The target is a DUF192 domain-containing protein from Alphaproteobacteria.

Target sequence: MNFYGLPTLLVILMLSGVPAAAQNDVRFERSSLEIETANGVHEFDVELAISSEQRARGLMFRHEMAPDAGMLFLYRSDRVLNMWMANTNLPLDMLFIEAGGRIIRIQENTIPLSRTTISSRKRARAVLELNAGTVRRLGIKPGDRVIHERLNK

Starting minibinder: DEDEDDLDEVQDMLFFVYNVVRKEEKKRKLIEKAIEVAQGDKKFRKKVLKLIRKYGMKSDEHLEKFIEKLAEELREYEREQ

Predicted complex (target, then binder):
């Protein structure tokens, strides 16, 4: 094991033979969203994962995220969604959201790097990923509504 | 439409697998080829969708089986060209 002699961090993203779109670093548009709860309206600054490449990358390889930040995954149609924590170091709260913005299921405190499947169990249109502990802190519950222009105008 | 939804689902899975296996050169190149083919071939997309329904995102063992079966579908695709 040569961990003791390694430099602090070396990240090499060299992809030979990959189509140009698959070789590029993935960028995310920023947006704001609100969650309406029994305890009030809470605002978050989110990144949008709209393309397949964006959704597949998600929050992989991130080591921190601001307390009011998150990522909103948006799908073209309703389907049962399956999520993994592969390559994801941040512990998260995952909110599964149906068309129109209603939260239908919450998985709190995901295990970093776990490859155990986390399912929406019902058809969903979106997933919102927040820092672990946010749901409990703000009292967010299934049935609460996520407000965003791409979800419910 | 249905074709765009199919492509999205296939691409979601293929890009995800790519990110998971990116350090394994042989598997990485296999997924790169699958991404390319899926963009241009509806028949291939439908075959991959069947694999996703059977093996996708359920466990590490299912992921390995998915990759194995995807390689078989790519070999069949190449023989038909």
């Amino acid at each position: 094991m040569n961990f003791y002699g390694l430099p602090t961090l070396l990240v090499i993203l060299m992809l030979s033979g990959v189509p140009a779109a698959a070789q590029n670093d993935v960028r995310f548009e920023r947006s704001s969203l609100e969650i309406e709860t029994a305890n009030g309206v809470h605002e978050f600054d989110v990144e949008l994962a709209i393309s397949s490449e964006q959704r597949a990358r998600g929050l992989m390889f991130r080591h921190e995220m601001a307390p009011d930040a998150g990522m909103l995954f948006l799908y073209r149609s309703d389907r049962v969604l399956n999520m993994w924590m592969a390559n994801t170091n941040l512990p998260l709260d995952m909110l599964f959201i149906e068309a129109g913005g209603r939260i239908i299921r919450i998985q709190e405190n995901t295990i970093p790097l776990s490859r155990t499947t986390i399912s929406s169990r019902k058809r969903a249109r979106a997933v919102l990923e927040l820092n672990a502990g946010t749901v409990r802190r703000l009292g967010i519950k299934p049935g609460d509504r996520v407000i965003h222009e791409r979800l419910n105008k | 439409d249905e074709d765009e939804d199919d492509l999205d689902e296939v691409q979601d899975m293929l890009f995800f697998v790519y990110n998971v296996v990116r350090k394994e050169e042989k598997k990485r190149k296999l997924i790169e080829k699958a991404i390319e083919v899926a963009q241009g071939d509806k028949k291939f997309r439908k075959k991959v969708l069947k694999l996703i329904r059977k093996y996708g995102m359920k466990s590490d063992e299912h992921l390995e089986k998915f990759i194995e079966k995807l390689a078989e579908e790519l070999r069949e695709y190449e023989r038909e060209q």

All structures and binding effects here are computed predictions, not experimental measurements.

## Step 1: D60W

Binder D60 forms a salt bridge with target R115. Is D60W likely to strengthen binding?

Result: Yes, likely, and this variant becomes the running best. W60 rests against target A86 and R115 and hydrogen-bonds to the R115 backbone. Its broad ring probably more than repays the lost charge pair.

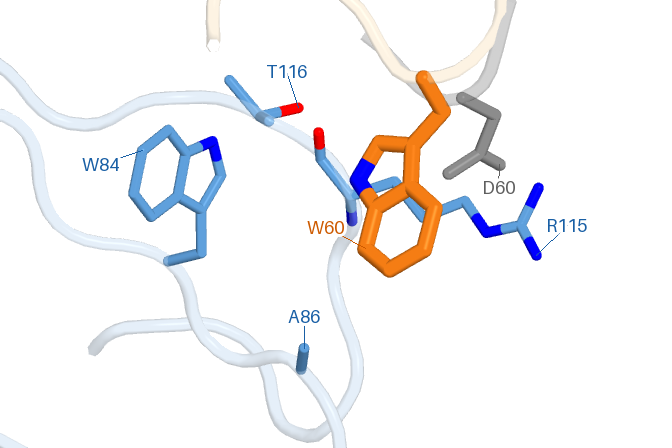
D60W, with the old side chain gray, the new one orange, and target W84, A86, R115 and T116 blue. Each close-up shows one of several predicted models, with close polar atoms joined by dashes; some don't hold up in repeat predictions, and the text doesn't count them.

## Step 2: R22G+M57E+W60D

Binder R22 touches target F61, M57 meets target W84 and T117, and W60 meets target A86 and R115. True or false: R22G+M57E+W60D is predicted to bind less tightly than the running best.

Result: True, far less tightly. The binder shifts, G22 and E57 make no lasting contact, and D60 regains its salt bridge. Lost nonpolar packing is a plausible cause.

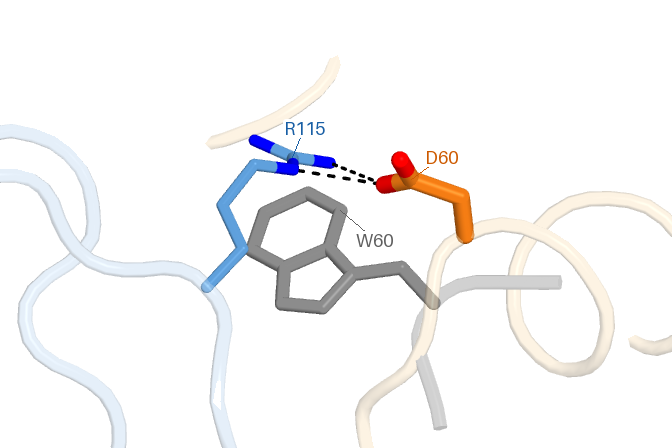
W60D beside target R115, with the old binder overlaid on the new pose.

## Step 3: D12T

Binder D12 hydrogen-bonds to target S52 and pairs with target R55 and R79. Does D12T gain or lose affinity?

Result: Neither; predicted affinity is conserved, and the running best stands. T12 hydrogen-bonds to target R55, while binder D8 moves its salt bridge from target R76 to R55, perhaps compensating.

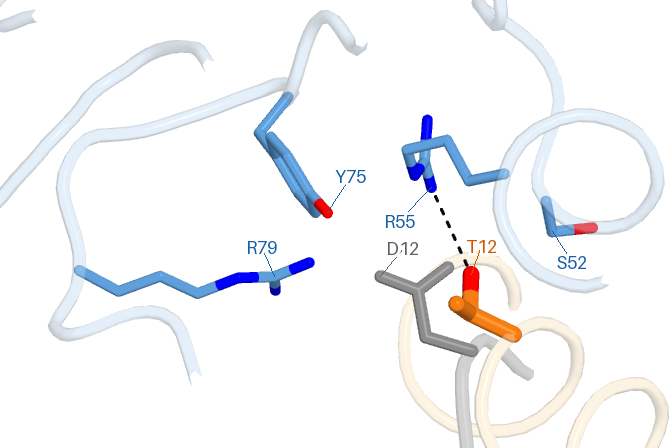
D12T among target S52, R55, Y75 and R79.

## Step 4: R22L

Binder R22, in a loop, leans on target F61. How does R22L affect the bound state?

Result: The modelled bound state is about as stable, and R22 stays. L22 and binder R28 both reach target P19, possibly offsetting the lost contact.

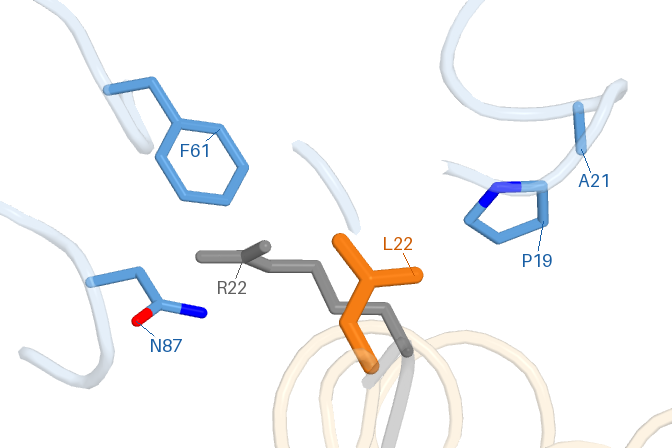
R22L near target P19, A21, F61 and N87.

## Step 5: E4W+D8M+R22L

Binder E4 and D8 form salt bridges with target R76, while R22 touches target F61. Is E4W+D8M+R22L likely to strengthen binding?

Result: No, it probably weakens it greatly. All three positions still touch the target, but both salt bridges vanish. Since R22L alone is tolerated, losing both acids or adding bulk there is the likelier cause.

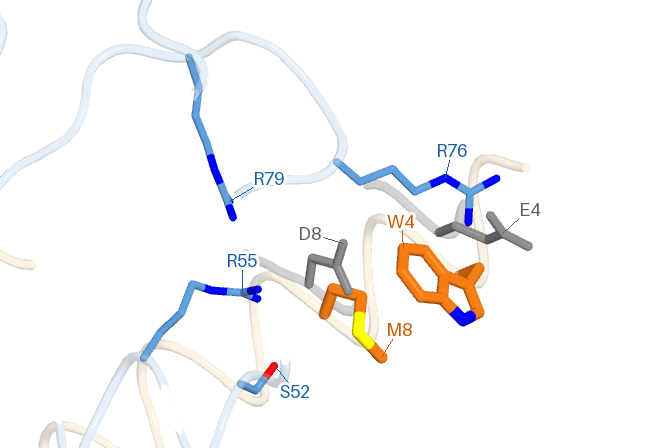
E4W+D8M near target S52, R55, R76 and R79.

## Step 6: F16Y+R22F+K58N

Binder F16 nestles against target M60, W84 and A86; R22 touches target F61, and K58 grazes target T117. True or false: F16Y+R22F+K58N is predicted to bind less tightly than the running best.

Result: True, by a wide margin. The contacts are unchanged and do not explain it. A tyrosine hydroxyl might suit that nonpolar patch poorly, but F16Y is not tested alone.

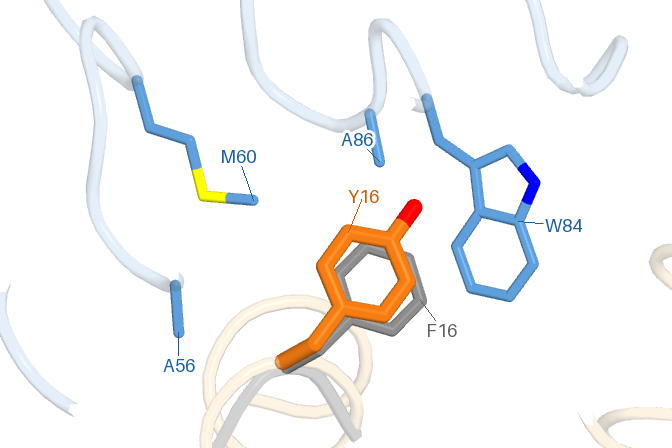
F16Y beside target A56, M60, W84 and A86.

## Step 7: Q11L

Binder Q11, in the first helix, only brushes target S52. Does Q11L gain or lose affinity?

Result: It gains predicted affinity and joins the running best. L11 also only brushes target S52, so contacts offer no explanation. Leucine may steady the helix.

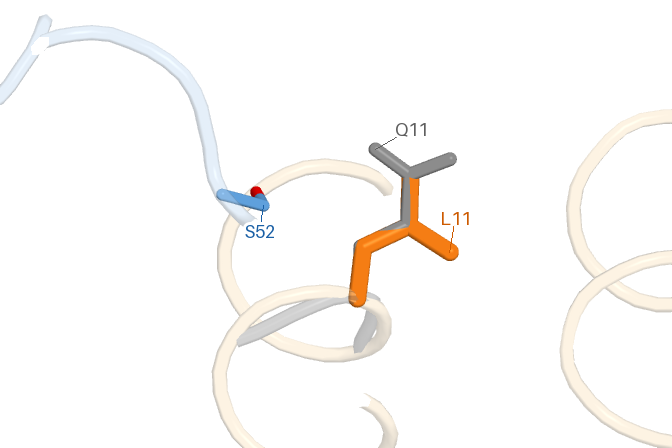
Q11L near target S52.

## Step 8: D5S+E9D+F15I

Binder D5 hydrogen-bonds to target S77, E9 pairs with target R79, and F15 lies over target S52 and E53. How does D5S+E9D+F15I affect the bound state?

Result: The modelled bound state is strongly destabilised. The new residues keep those partners, and I15 adds target A56. However, binder D12 loses its bridge to target R79 and binder N19 its hydrogen bond to target A56, suggesting that the smaller side chains disturb their neighbours.

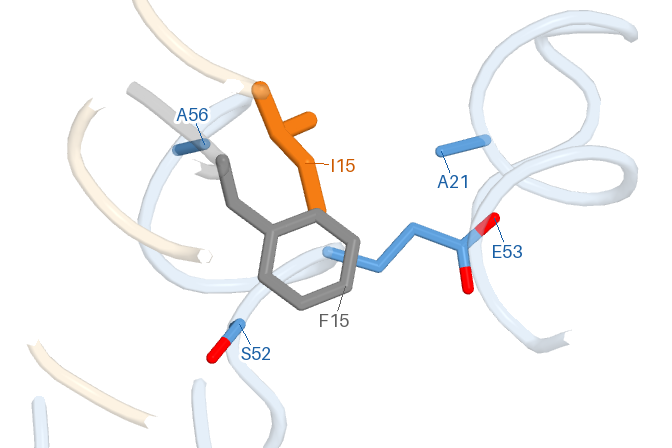
F15I near target A21, S52, E53 and A56.

## Step 9: D1S+N19Y+I52V

Binder N19 touches target M60 and hydrogen-bonds to target A56 and N87; binder D1 and I52 have no lasting target contact. Is D1S+N19Y+I52V likely to strengthen binding?

Result: Yes, likely, and all three swaps are carried forward. The binder resettles, with Y19 against target A56, R57, M60 and F61, and binder R22 hydrogen-bonding to target N87. S1 and V52 remain out of contact, so the longer reach of Y19 may help, though its share is not isolated.

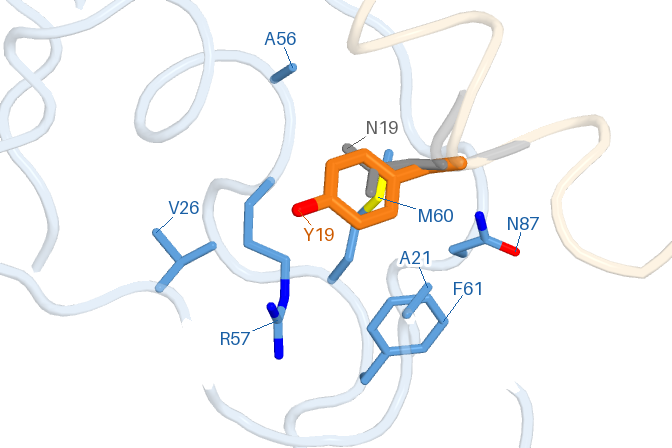
N19Y among target A56, R57, M60, F61 and N87.

## Step 10: D8A

Binder D8 pairs with target R76 and has a backbone hydrogen bond with target S52. True or false: D8A is predicted to bind less tightly than the running best.

Result: False; predicted binding is roughly equal, and D8 stays. A8 keeps the backbone bond, and the remaining bridge from binder E4 to target R76 may suffice.

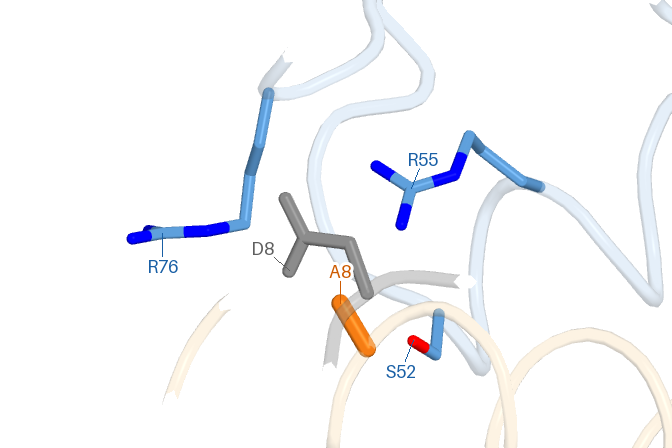
D8A near target S52, R55 and R76.

## Step 11: E4P+D12G+R22K

Binder E4 pairs with target R76, D12 engages target S52, R55 and R79, and R22 meets target F61 and N87. Does E4P+D12G+R22K gain or lose affinity?

Result: It loses much predicted affinity. The binder moves, P4 and G12 scarcely reach the target, and K22 hydrogen-bonds to target N24. Besides removing salt bridges, proline and glycine may unsettle the first helix.

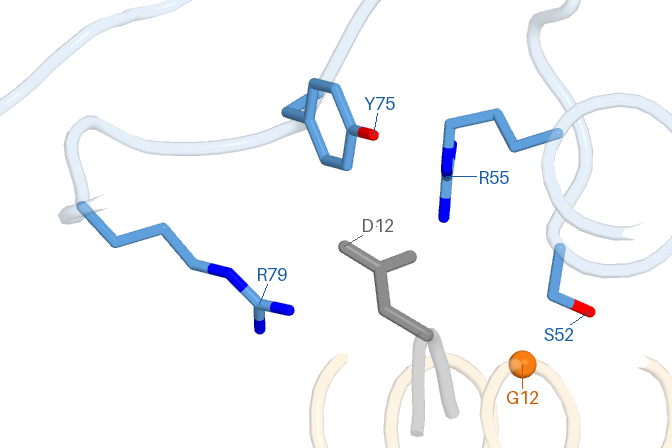
D12G among target S52, R55, Y75 and R79.

## Step 12: Y19D+M57E+W60D

Binder Y19 covers target A56, R57, M60 and F61; M57 meets target W84 and T117, and W60 meets target A86 and R115. How does Y19D+M57E+W60D affect the bound state?

Result: The modelled bound state is greatly destabilised, and the binder shifts. D19 and D60 pair with target R57 and R115 respectively, but packing shrinks at all three positions. The similar loss in step 2 casts suspicion on M57E+W60D.

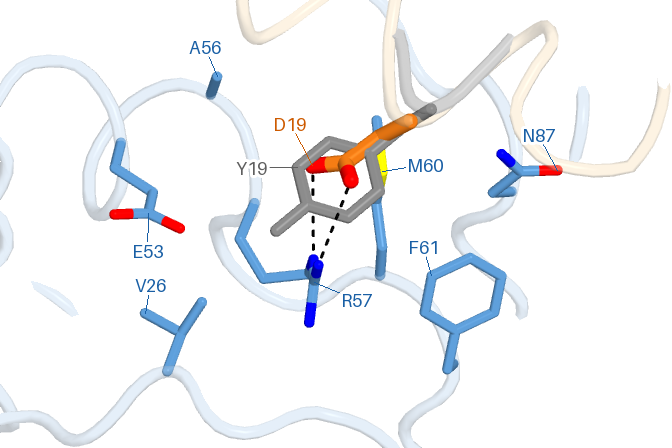
Y19D among target A56, R57, M60, F61 and N87.

## Step 13: Y19W

Binder Y19 lies across target A56, R57, M60 and F61. Is Y19W likely to strengthen binding?

Result: No, it is probably neutral, and Y19 stays. W19 adds target A21 and N24, while binder R22 loses its hydrogen bond to target N87. Extra surface here seems to bring no net benefit.

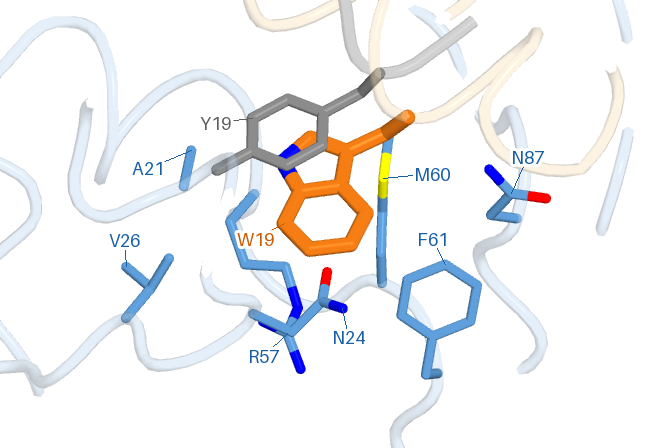
Y19W among target A21, N24, R57, M60 and F61.

## Step 14: K23L

Binder K23, in a loop, makes no consistent target contact. True or false: K23L is predicted to bind less tightly than the running best.

Result: False; predicted binding is about equal, and K23 stays. L23 is likewise unengaged, which probably explains the tolerance.

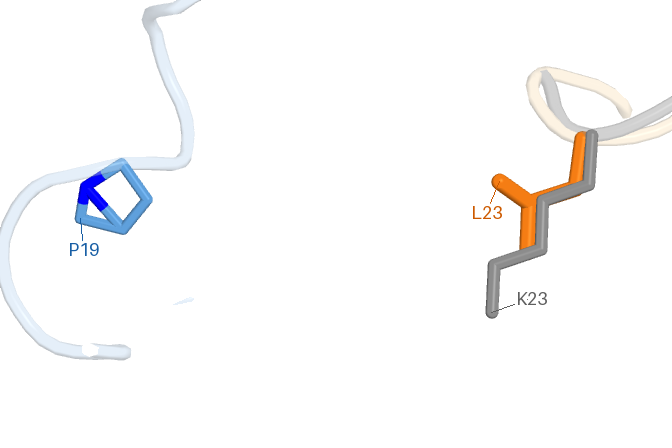
K23L with target P19.

## Step 15: Y19E

The ring of binder Y19 spans target A56, R57, M60 and F61. Does Y19E gain or lose affinity?

Result: Neither; computed affinity is conserved, and the running best stands. E19 still touches target R57 and M60, and its new salt bridge with R57 may make up for the missing ring.

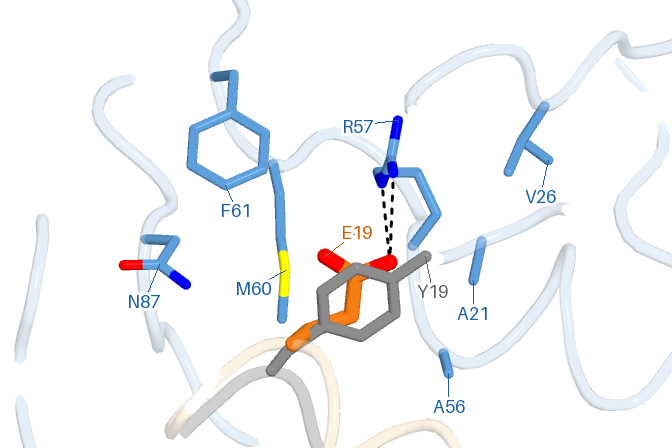
Y19E among target A56, R57, M60, F61 and N87.

## Step 16: F16V+R22E+K23Y

Binder F16 sits against target M60, W84 and A86, R22 meets target F61 and N87, and binder K23 is unengaged. How does F16V+R22E+K23Y affect the bound state?

Result: The modelled bound state is destabilised. In a shifted pose, V16 touches target A56 and W84, E22 grazes target F61, and Y23 stays unengaged. Binder W60 also loses some contacts. Valine may underfill the nonpolar patch, though the other swaps could contribute.

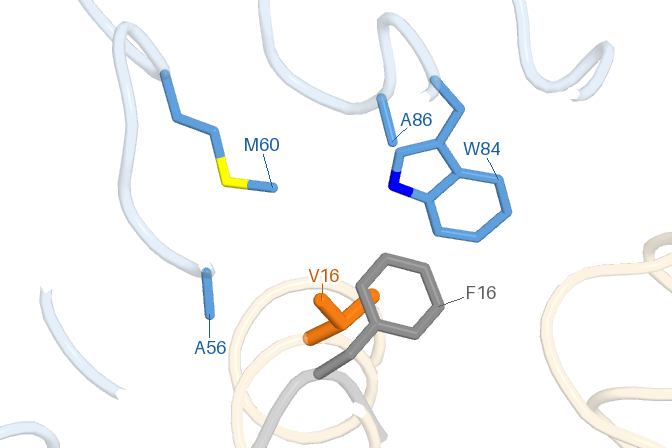
F16V beside target A56, M60, W84 and A86.

## Step 17: E4A

Binder E4 lies along target R76 and forms a salt bridge with it. Is E4A likely to strengthen binding?

Result: No, it is probably neutral, and E4 stays. A4 still touches target R76, whose charge may be satisfied by binder D8.

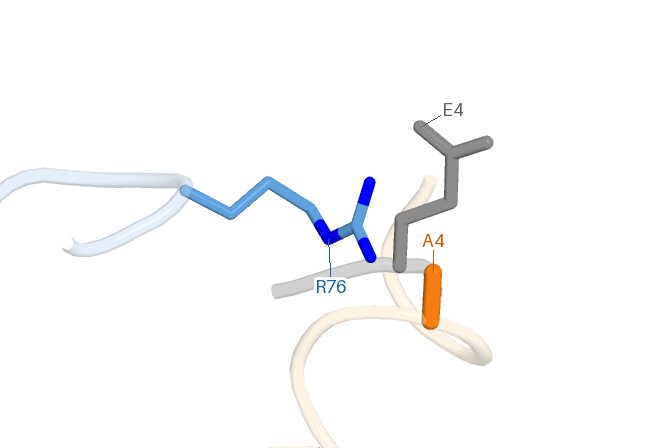
E4A beside target R76.

## The overall best

The best design carries D1S+Q11L+N19Y+I52V+D60W. It is predicted to bind far better than the start, with a confidently modelled interface.

Final sequence: SEDEDDLDEVLDMLFFVYYVVRKEEKKRKLIEKAIEVAQGDKKFRKKVLKLVRKYGMKSWEHLEKFIEKLAEELREYEREQ

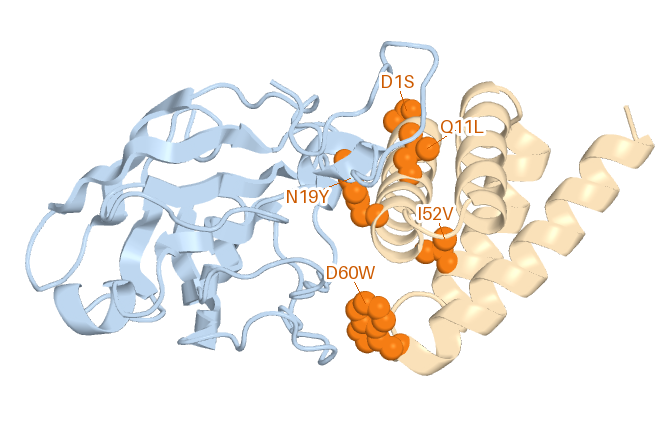
The final complex, with the target pale blue, the binder pale orange, and side chains that differ from the start as orange spheres.

## What this target wants

The predictions favour an acidic face on the binder's first helix, at positions 4, 5, 8, 9 and 12, opposite target R55, R76 and R79. The acid at 4, 8 or 12 can be given up singly. Further along, they favour keeping binder F15 over target S52 and E53, and binder F16 against target M60, W84 and A86, although that evidence comes from combined swaps.

Binder position 19 does about equally well with tyrosine, tryptophan or glutamate, each reaching target R57 and M60. Single swaps support leucine at binder position 11 and tryptophan at 60, the latter against target A86 and R115. Binder M57, beside target W84, appears worth keeping, while binder positions 22 and 23 tolerate leucine.

The predictions disfavour combinations that put bulky nonpolar residues at both 4 and 8, introduce proline and glycine into the first helix, replace F15 or F16, or make both 57 and 60 acidic.